# A minibinder against a Methanohalobium GCN5-related N-acetyltransferase

The binder covers a helix near the N-terminus of this acetyltransferase, together with neighboring loops and strands. The surface mixes exposed nonpolar side chains with polar and charged ones. All structures and binding effects described here are computed, and none has been measured.

Target sequence: MDSDIRIREATNVDLLSVRLLLSTCFLEMDDVAIDDFIVAETIDRTKIIGIAAEVNQNHPEIHTVAVHPNYRAKGIGSKLVRYILNRQPEQRERIYVHTVAPEFFNKLGFLRADEVYYRGYITMYYPLI

Starting binder: MTDEELLEFYAEELDEVFKEIERLDSLDEAFDLMNAFVADANRAVERTGNRRLLRLVEEAIEAFAEEIRERFPEQFRREI

A model of the two together, with the target as the first chain:
């Protein structure tokens, strides 16, 4: 069911739609700029139904993956993460995530790191090299 | 349209959106209505730079989140 969405980088016209989706998922933006987000939008371009961010170029990290409740379990989260993985520069050795959903990232090829970030979050990484 | 006229237009639209949301029994339908309002208002903010409209929409988003948390508490823990 991937022909019904389009993934692209966010711009300022997406800011409030991204904030709405975050609030609906009970998440906050947490100092992440709109320019750090990618969005999944319906093919008719009427709404944003998924988001993800990449932050911290010195220790690259996938931040906040969120999908609209009506569109969950359709692979949209995976497509968002793969989009970020596929745009990484060739020299990047790995990218990190801190997650309460390690099985989701494990199925995508992420591995657990030795460190625990804080209660309930598990640090994982994807080996790009 | 002046900044004040634009703000009044969206404030009236927002009132109607929340009235309709009050009648809905589905988080998904409520989100669809709010999303349509927010997406349209965001385009107006970008076109005009109207900071008062931006603030109105930000406050509306917070009010929406508080309402859905109260009305649909089972969805509270559905983070991915």
């Amino acid at each position: 069911m991937d022909s019904d969405i389009r993934i692209r980088e966010a711009t300022n016209v997406d800011l409030l739609s991204v904030r709405l989706l975050l609030s609906t998922c009970f998440l906050e933006m947490d100092d992440v700029a709109i320019d750090d987000f990618i969005v999944a939008e319906t093919i008719d371009r009427t709404k944003i139904i998924g988001i993800a961010a990449e932050v911290n170029q010195n220790h690259p990290e996938i931040h906040t993956v969120a999908v609209h409740p009506n569109y969950r379990a359709k692979g949209i989260g995976s497509k968002l993460v793969r989009y970020i993985l596929n745009r990484q520069p060739e020299q990047r050795e790995r990218i990190y995530v801190h997650t309460v959903a390690p099985e989701f990232f494990n199925k995508l090829g992420f591995l657990r790191a030795d460190e625990v970030y804080y209660r309930g979050y598990i640090t994982m990484y994807y080996p790009l090299i | 349209m002046t900044d004040e006229e634009l703000l009044e237009f969206y404030a009236e639209e927002l009132d109607e959106v929340f009235k309709e949301i009050e009648r809905l029994d589905s988080l998904d339908e409520a989100f669809d209505l709010m999303n349509a309002f927010v997406a349209d208002a965001n385009r107006a903010v970008e076109r005009t730079g109207n900071r008062r409209l931006l603030r109105l929409v930000e406050e509306a988003i917070e009010a929406f989140a508080e309402e859905i948390r109260e009305r649909f508490p089972e969805q509270f823990r559905r983070e991915i």

The 80-residue binder meets the target through helix 2, helix 3 and a C-terminal tail. Each mutant is made from, and compared with, the best design so far, called the parent sequence.

## Helix 2 and the tail

The first mutant combines N35→V in helix 2 with E79→Q in the tail. N35 lies against target L20 and K47, and E79 against target L27. The pair is predicted to weaken binding, and no reliable binding pose emerges. Valine gives up an amide that may suit the polar surroundings, but either swap could be responsible.

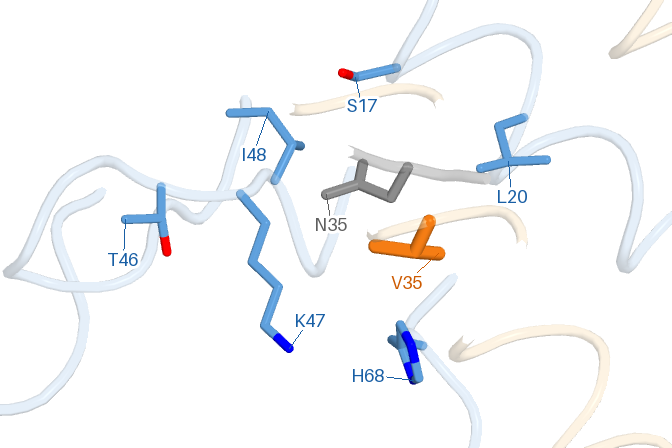
N35→V near target S17, L20, K47 and I48, with the old side chain gray, the new one orange and target residues blue. Each close-up shows one of several predicted models, with close polar atoms joined by dashes; the text counts only contacts that most of the models share.

E46→K reverses a charge farther along helix 2, where the glutamate touches target N12 and V13. Predicted affinity decreases, and the binder's placement becomes uncertain. A positive charge may be unwelcome here, although the parent's contacts do not show why.

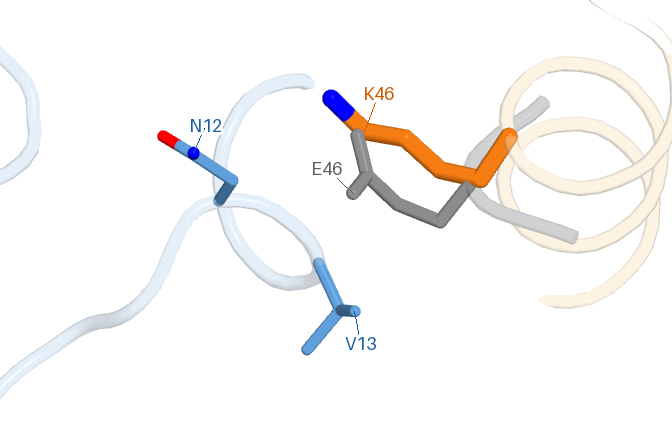
E46→K beside target N12 and V13.

E79→D shortens the tail's acidic side chain that rests on target L27. The swap is predicted to be harmless but brings no gain, so the parent sequence stays. Aspartate touches target C25 instead, and binder D28 gains a hydrogen bond to target N70. The tail apparently tolerates small rearrangements.

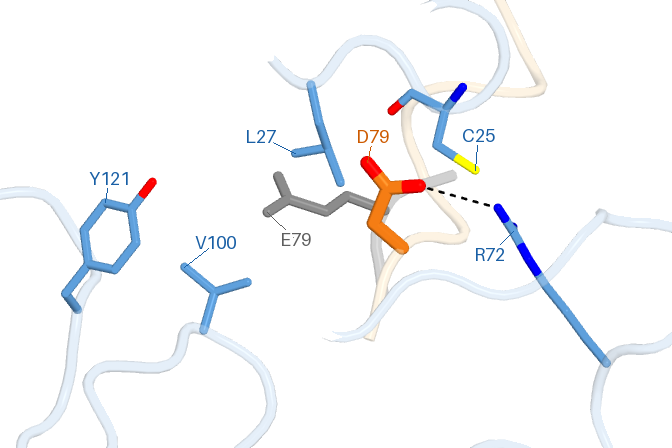
E79→D with target C25, L27 and R72.

## The center of the interface

In helix 3, I61→K replaces an isoleucine nestled among target L16, R19 and L20. This mutant ranks far lower and has no dependable pose. The likely cost is putting a charge between leucines, made worse by the like charge of R19.

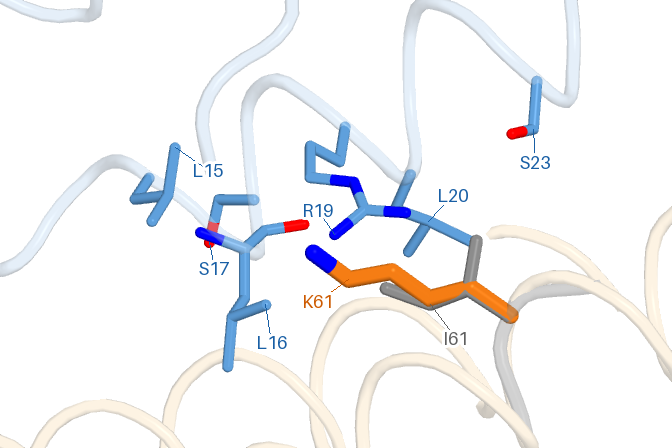
I61→K, overlaid on the earlier design's pose, near target L16, R19 and L20.

Next door, E62→Y changes a residue that only grazes target S23. Predicted affinity is about the same, and the swap is not kept. Tyrosine finds no lasting partner on the target, though the bond from binder D28 to target N70 appears again. Position 62 probably lies too far out to matter much.

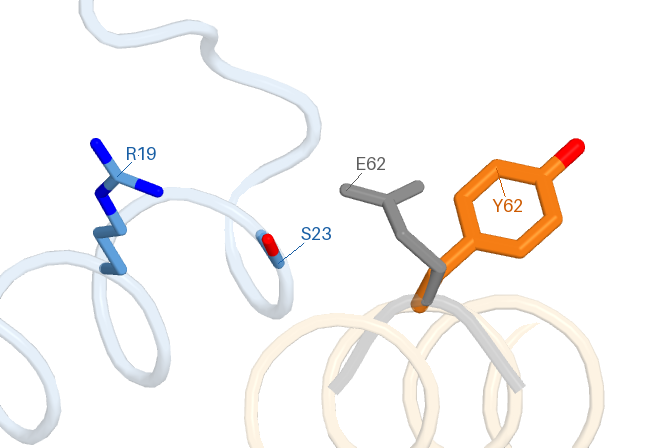
E62→Y with target R19 and S23.

F31→K and F64→N replace two aromatic rings together. F31, in helix 2, contacts target L20, L21, T24 and H68, while F64, in helix 3, also touches L20. The mutant is predicted to weaken binding greatly, and the model cannot place it with confidence. Both swaps probably strip nonpolar cover from L20, but their shares cannot be separated.

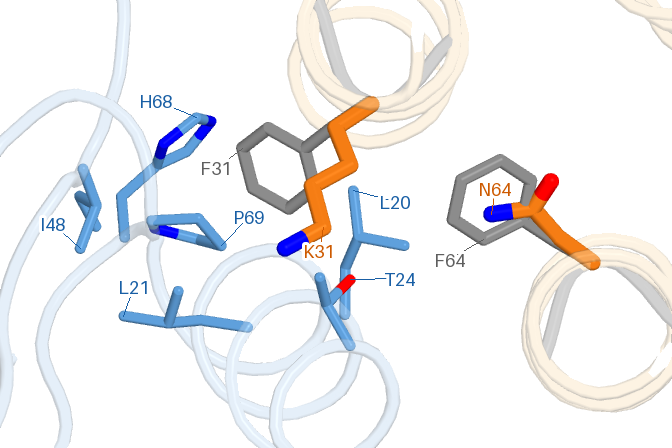
F31→K and F64→N, overlaid on the earlier design's pose, near target L20, L21, T24 and H68.

F31→Y adds a hydroxyl to the ring that meets target L20, L21, T24 and H68. It ranks higher and becomes the parent sequence. Tyrosine keeps these contacts and adds a hydrogen bond to the backbone of target I48. The gain plausibly comes from satisfying a polar group at the edge of the patch without sacrificing the ring.

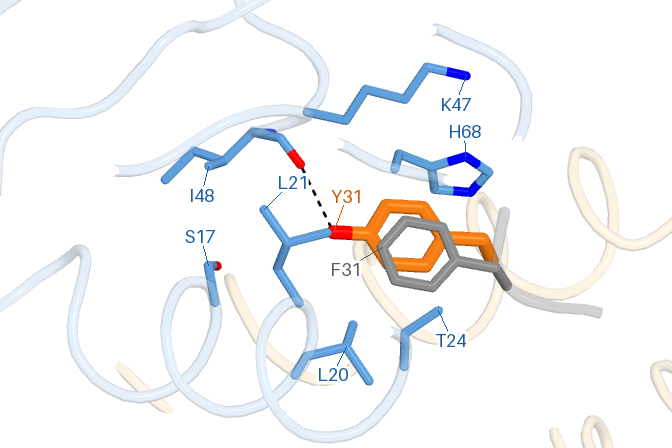
F31→Y among target L20, L21, T24, I48 and H68.

## Along helix 3

A65→W puts a large ring in place of the methyl group facing target S23. The swap is predicted to be harmful. Tryptophan touches S23, hydrogen-bonds to its backbone and reaches target F26, but binder F76 loses contact with target P69. The bulk may displace the tail, so added local contacts need not improve the whole interface.

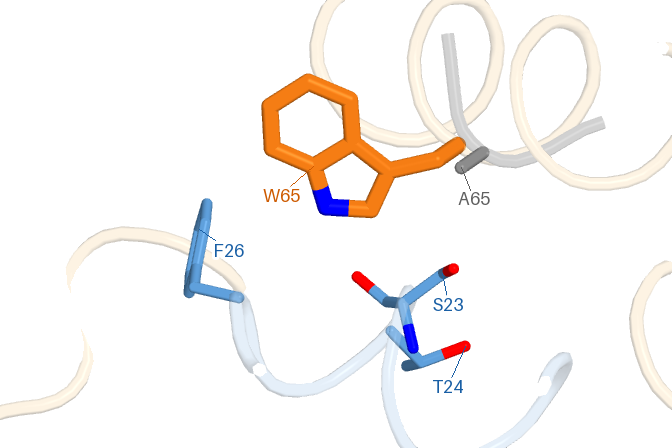
A65→W with target S23, T24 and F26.

I61→E places an acid where isoleucine meets target L16, R19 and L20. Predicted affinity decreases. Glutamate still touches R19 and L20, but loses L16 and forms no salt bridge with the arginine. Taken with the lysine mutant, this suggests that the site prefers a nonpolar side chain to either charge.

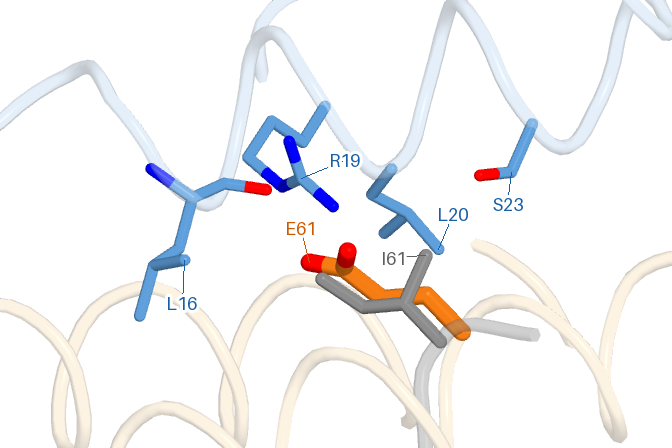
I61→E among target L16, R19 and L20.

A39→H in helix 2 comes with E58→Y in helix 3. A39 only brushes target S17, whereas E58 forms a salt bridge with target R19. The mutant ranks lower. Histidine makes no consistent contact, tyrosine lies against R19 and hydrogen-bonds to it, and binder N42 loses a bond to the backbone of target N12. Losing the charge pair is a plausible cause, though neither swap is isolated.

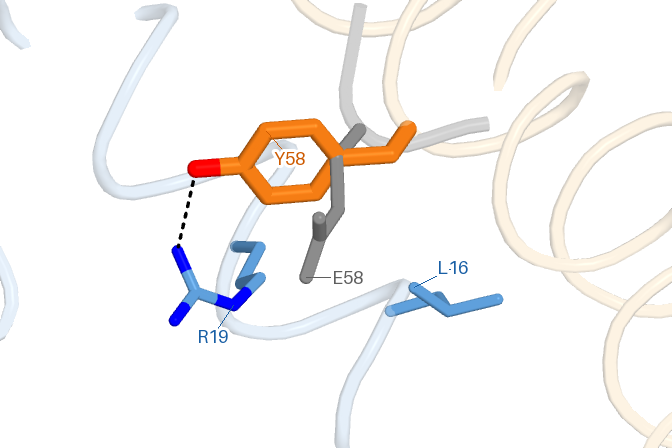
E58→Y beside target L16 and R19.

I61→M and I68→D alter the isoleucine among target L16, R19 and L20 and the one against target T24. Predicted affinity decreases sharply, with no trustworthy pose. Methionine is nonpolar but more flexible, and aspartate brings charge to a packing position; either or both could account for the loss.

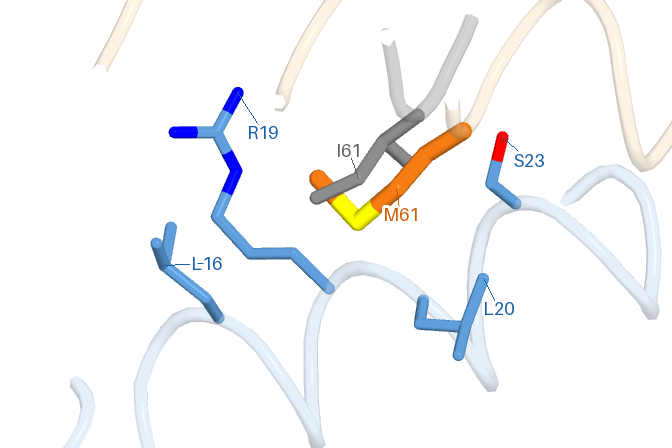
I61→M among target L16, R19 and L20.

## The tail and the contacts around target L16 and L20

I80→L changes the binder's C-terminal residue, which makes only glancing contact with target T99 and A101. The swap is predicted to strengthen binding and joins Y31 in the parent sequence. Leucine settles against target V65 and F104, and its backbone hydrogen-bonds to that of target A73. Its different branching may let the tail reach this nonpolar site. Elsewhere, binder N42 trades a bond to the target backbone at V13 for bonds at L15 and L16, and the Y31 bond to target I48 drops out.

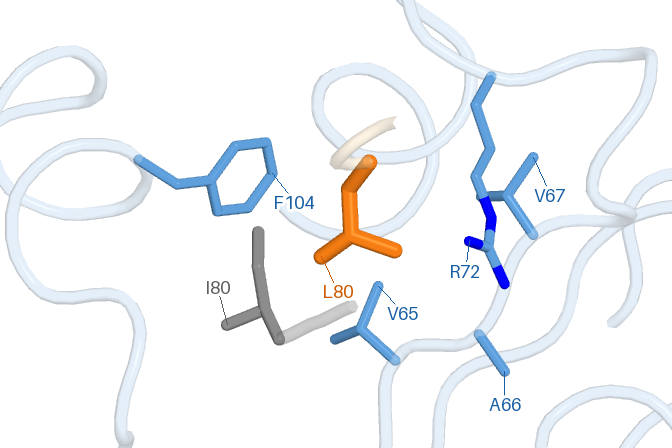
I80→L, with the old binder overlaid on the new pose, near target V65, R72 and F104.

V38→Y enlarges a helix 2 residue touching target L16, while I61→V trims the one against L16, R19 and L20. The combination ranks far lower, and its pose is unresolved. Tyrosine may crowd L16 and valine may leave a gap, but the effects cannot be told apart.

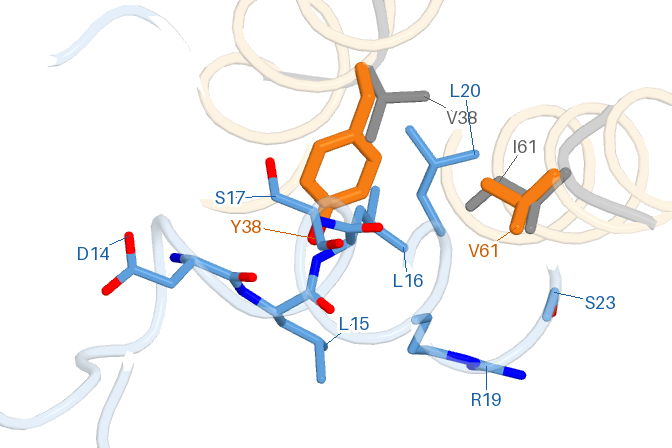
V38→Y and I61→V, overlaid on the earlier design's pose, near target L16, R19 and L20.

F64→L replaces a ring on target L20, and R78→Y changes a tail residue whose backbone hydrogen-bonds to target R72. Together they are predicted to be harmful. Leucine has no stable target contact, and tyrosine only skims R72. Binder Y31 regains its bond to target I48 and binder R69 bonds to the backbone of target S23, but these apparently do not offset the losses.

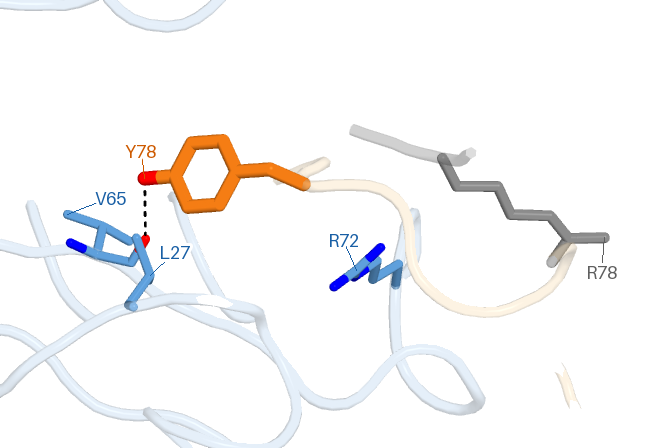
R78→Y, with the old binder overlaid on the new pose, near target L27, V65 and R72.

## Both ends of helix 2

Y31→S and N42→T shorten two side chains. Y31 covers target L20, L21, T24 and H68; N42 touches target V13 and L16 and hydrogen-bonds to the backbone of N12, L15 and L16. Predicted affinity decreases greatly. Serine reaches only H68, with which it forms a hydrogen bond, and threonine keeps only a contact with L16. Helix 2 probably loses its grip at both sites.

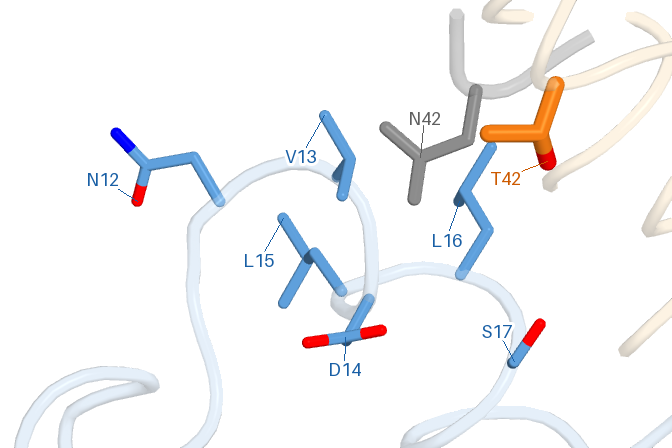
N42→T near target N12, V13, L15 and L16.

D32→S and E46→V remove two acids. D32 forms a salt bridge with target K47, and E46 lies against target N12 and V13. This mutant ranks far higher, and both swaps are kept. Serine hydrogen-bonds to K47, and valine retains the N12 and V13 contacts. Binder L27 now touches target H68 and N70, and the backbone of binder D28 bonds to N70. Valine may suit V13 better than either charged residue tried, and serine may let the helix sit closer, but neither swap can be credited alone.

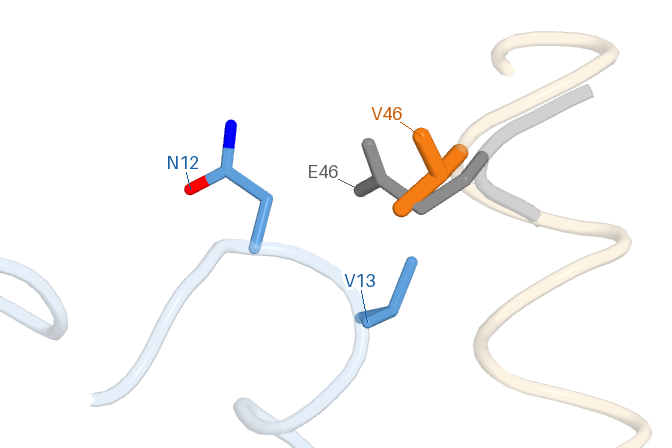
E46→V beside target N12 and V13.

## The whole interface

The best design carries F31→Y, D32→S, E46→V and I80→L. It ranks far higher than the starting binder, and its interface is predicted with confidence.

Final binder: MTDEELLEFYAEELDEVFKEIERLDSLDEAYSLMNAFVADANRAVVRTGNRRLLRLVEEAIEAFAEEIRERFPEQFRREL

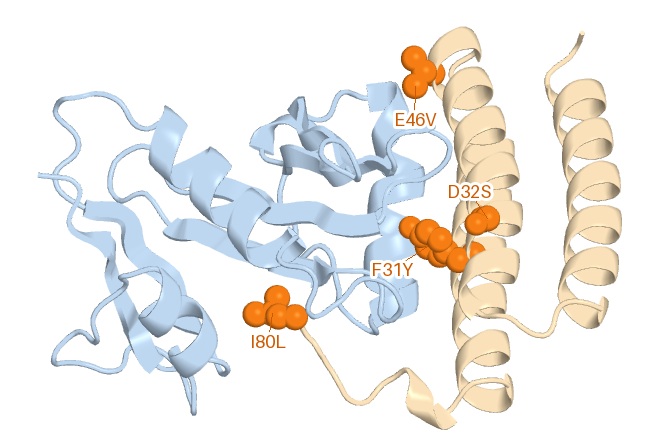
The final complex, with the target pale blue, the binder pale orange and side chains that differ from the start as orange spheres.

The predictions favor close nonpolar cover over target L16 and L20, supplied by binder Y31, M34, V38, I61 and F64. Position 31 does best with tyrosine, whose ring covers the patch and which bonds to the backbone of target I48 in the final model. Position 61 does best with isoleucine, and leucine at 80 seats the tail against target V65 and F104.

Around this core, the favored design keeps binder N42 bonded to the target backbone and E58 paired with target R19, and combines serine at 32 with valine at 46, although the evidence for these comes from paired swaps. Positions 62 and 79 appear to allow some variation. The predictions argue against either charge at 61, lysine at 46, tryptophan at 65, and combinations that remove the rings at 31 or 64.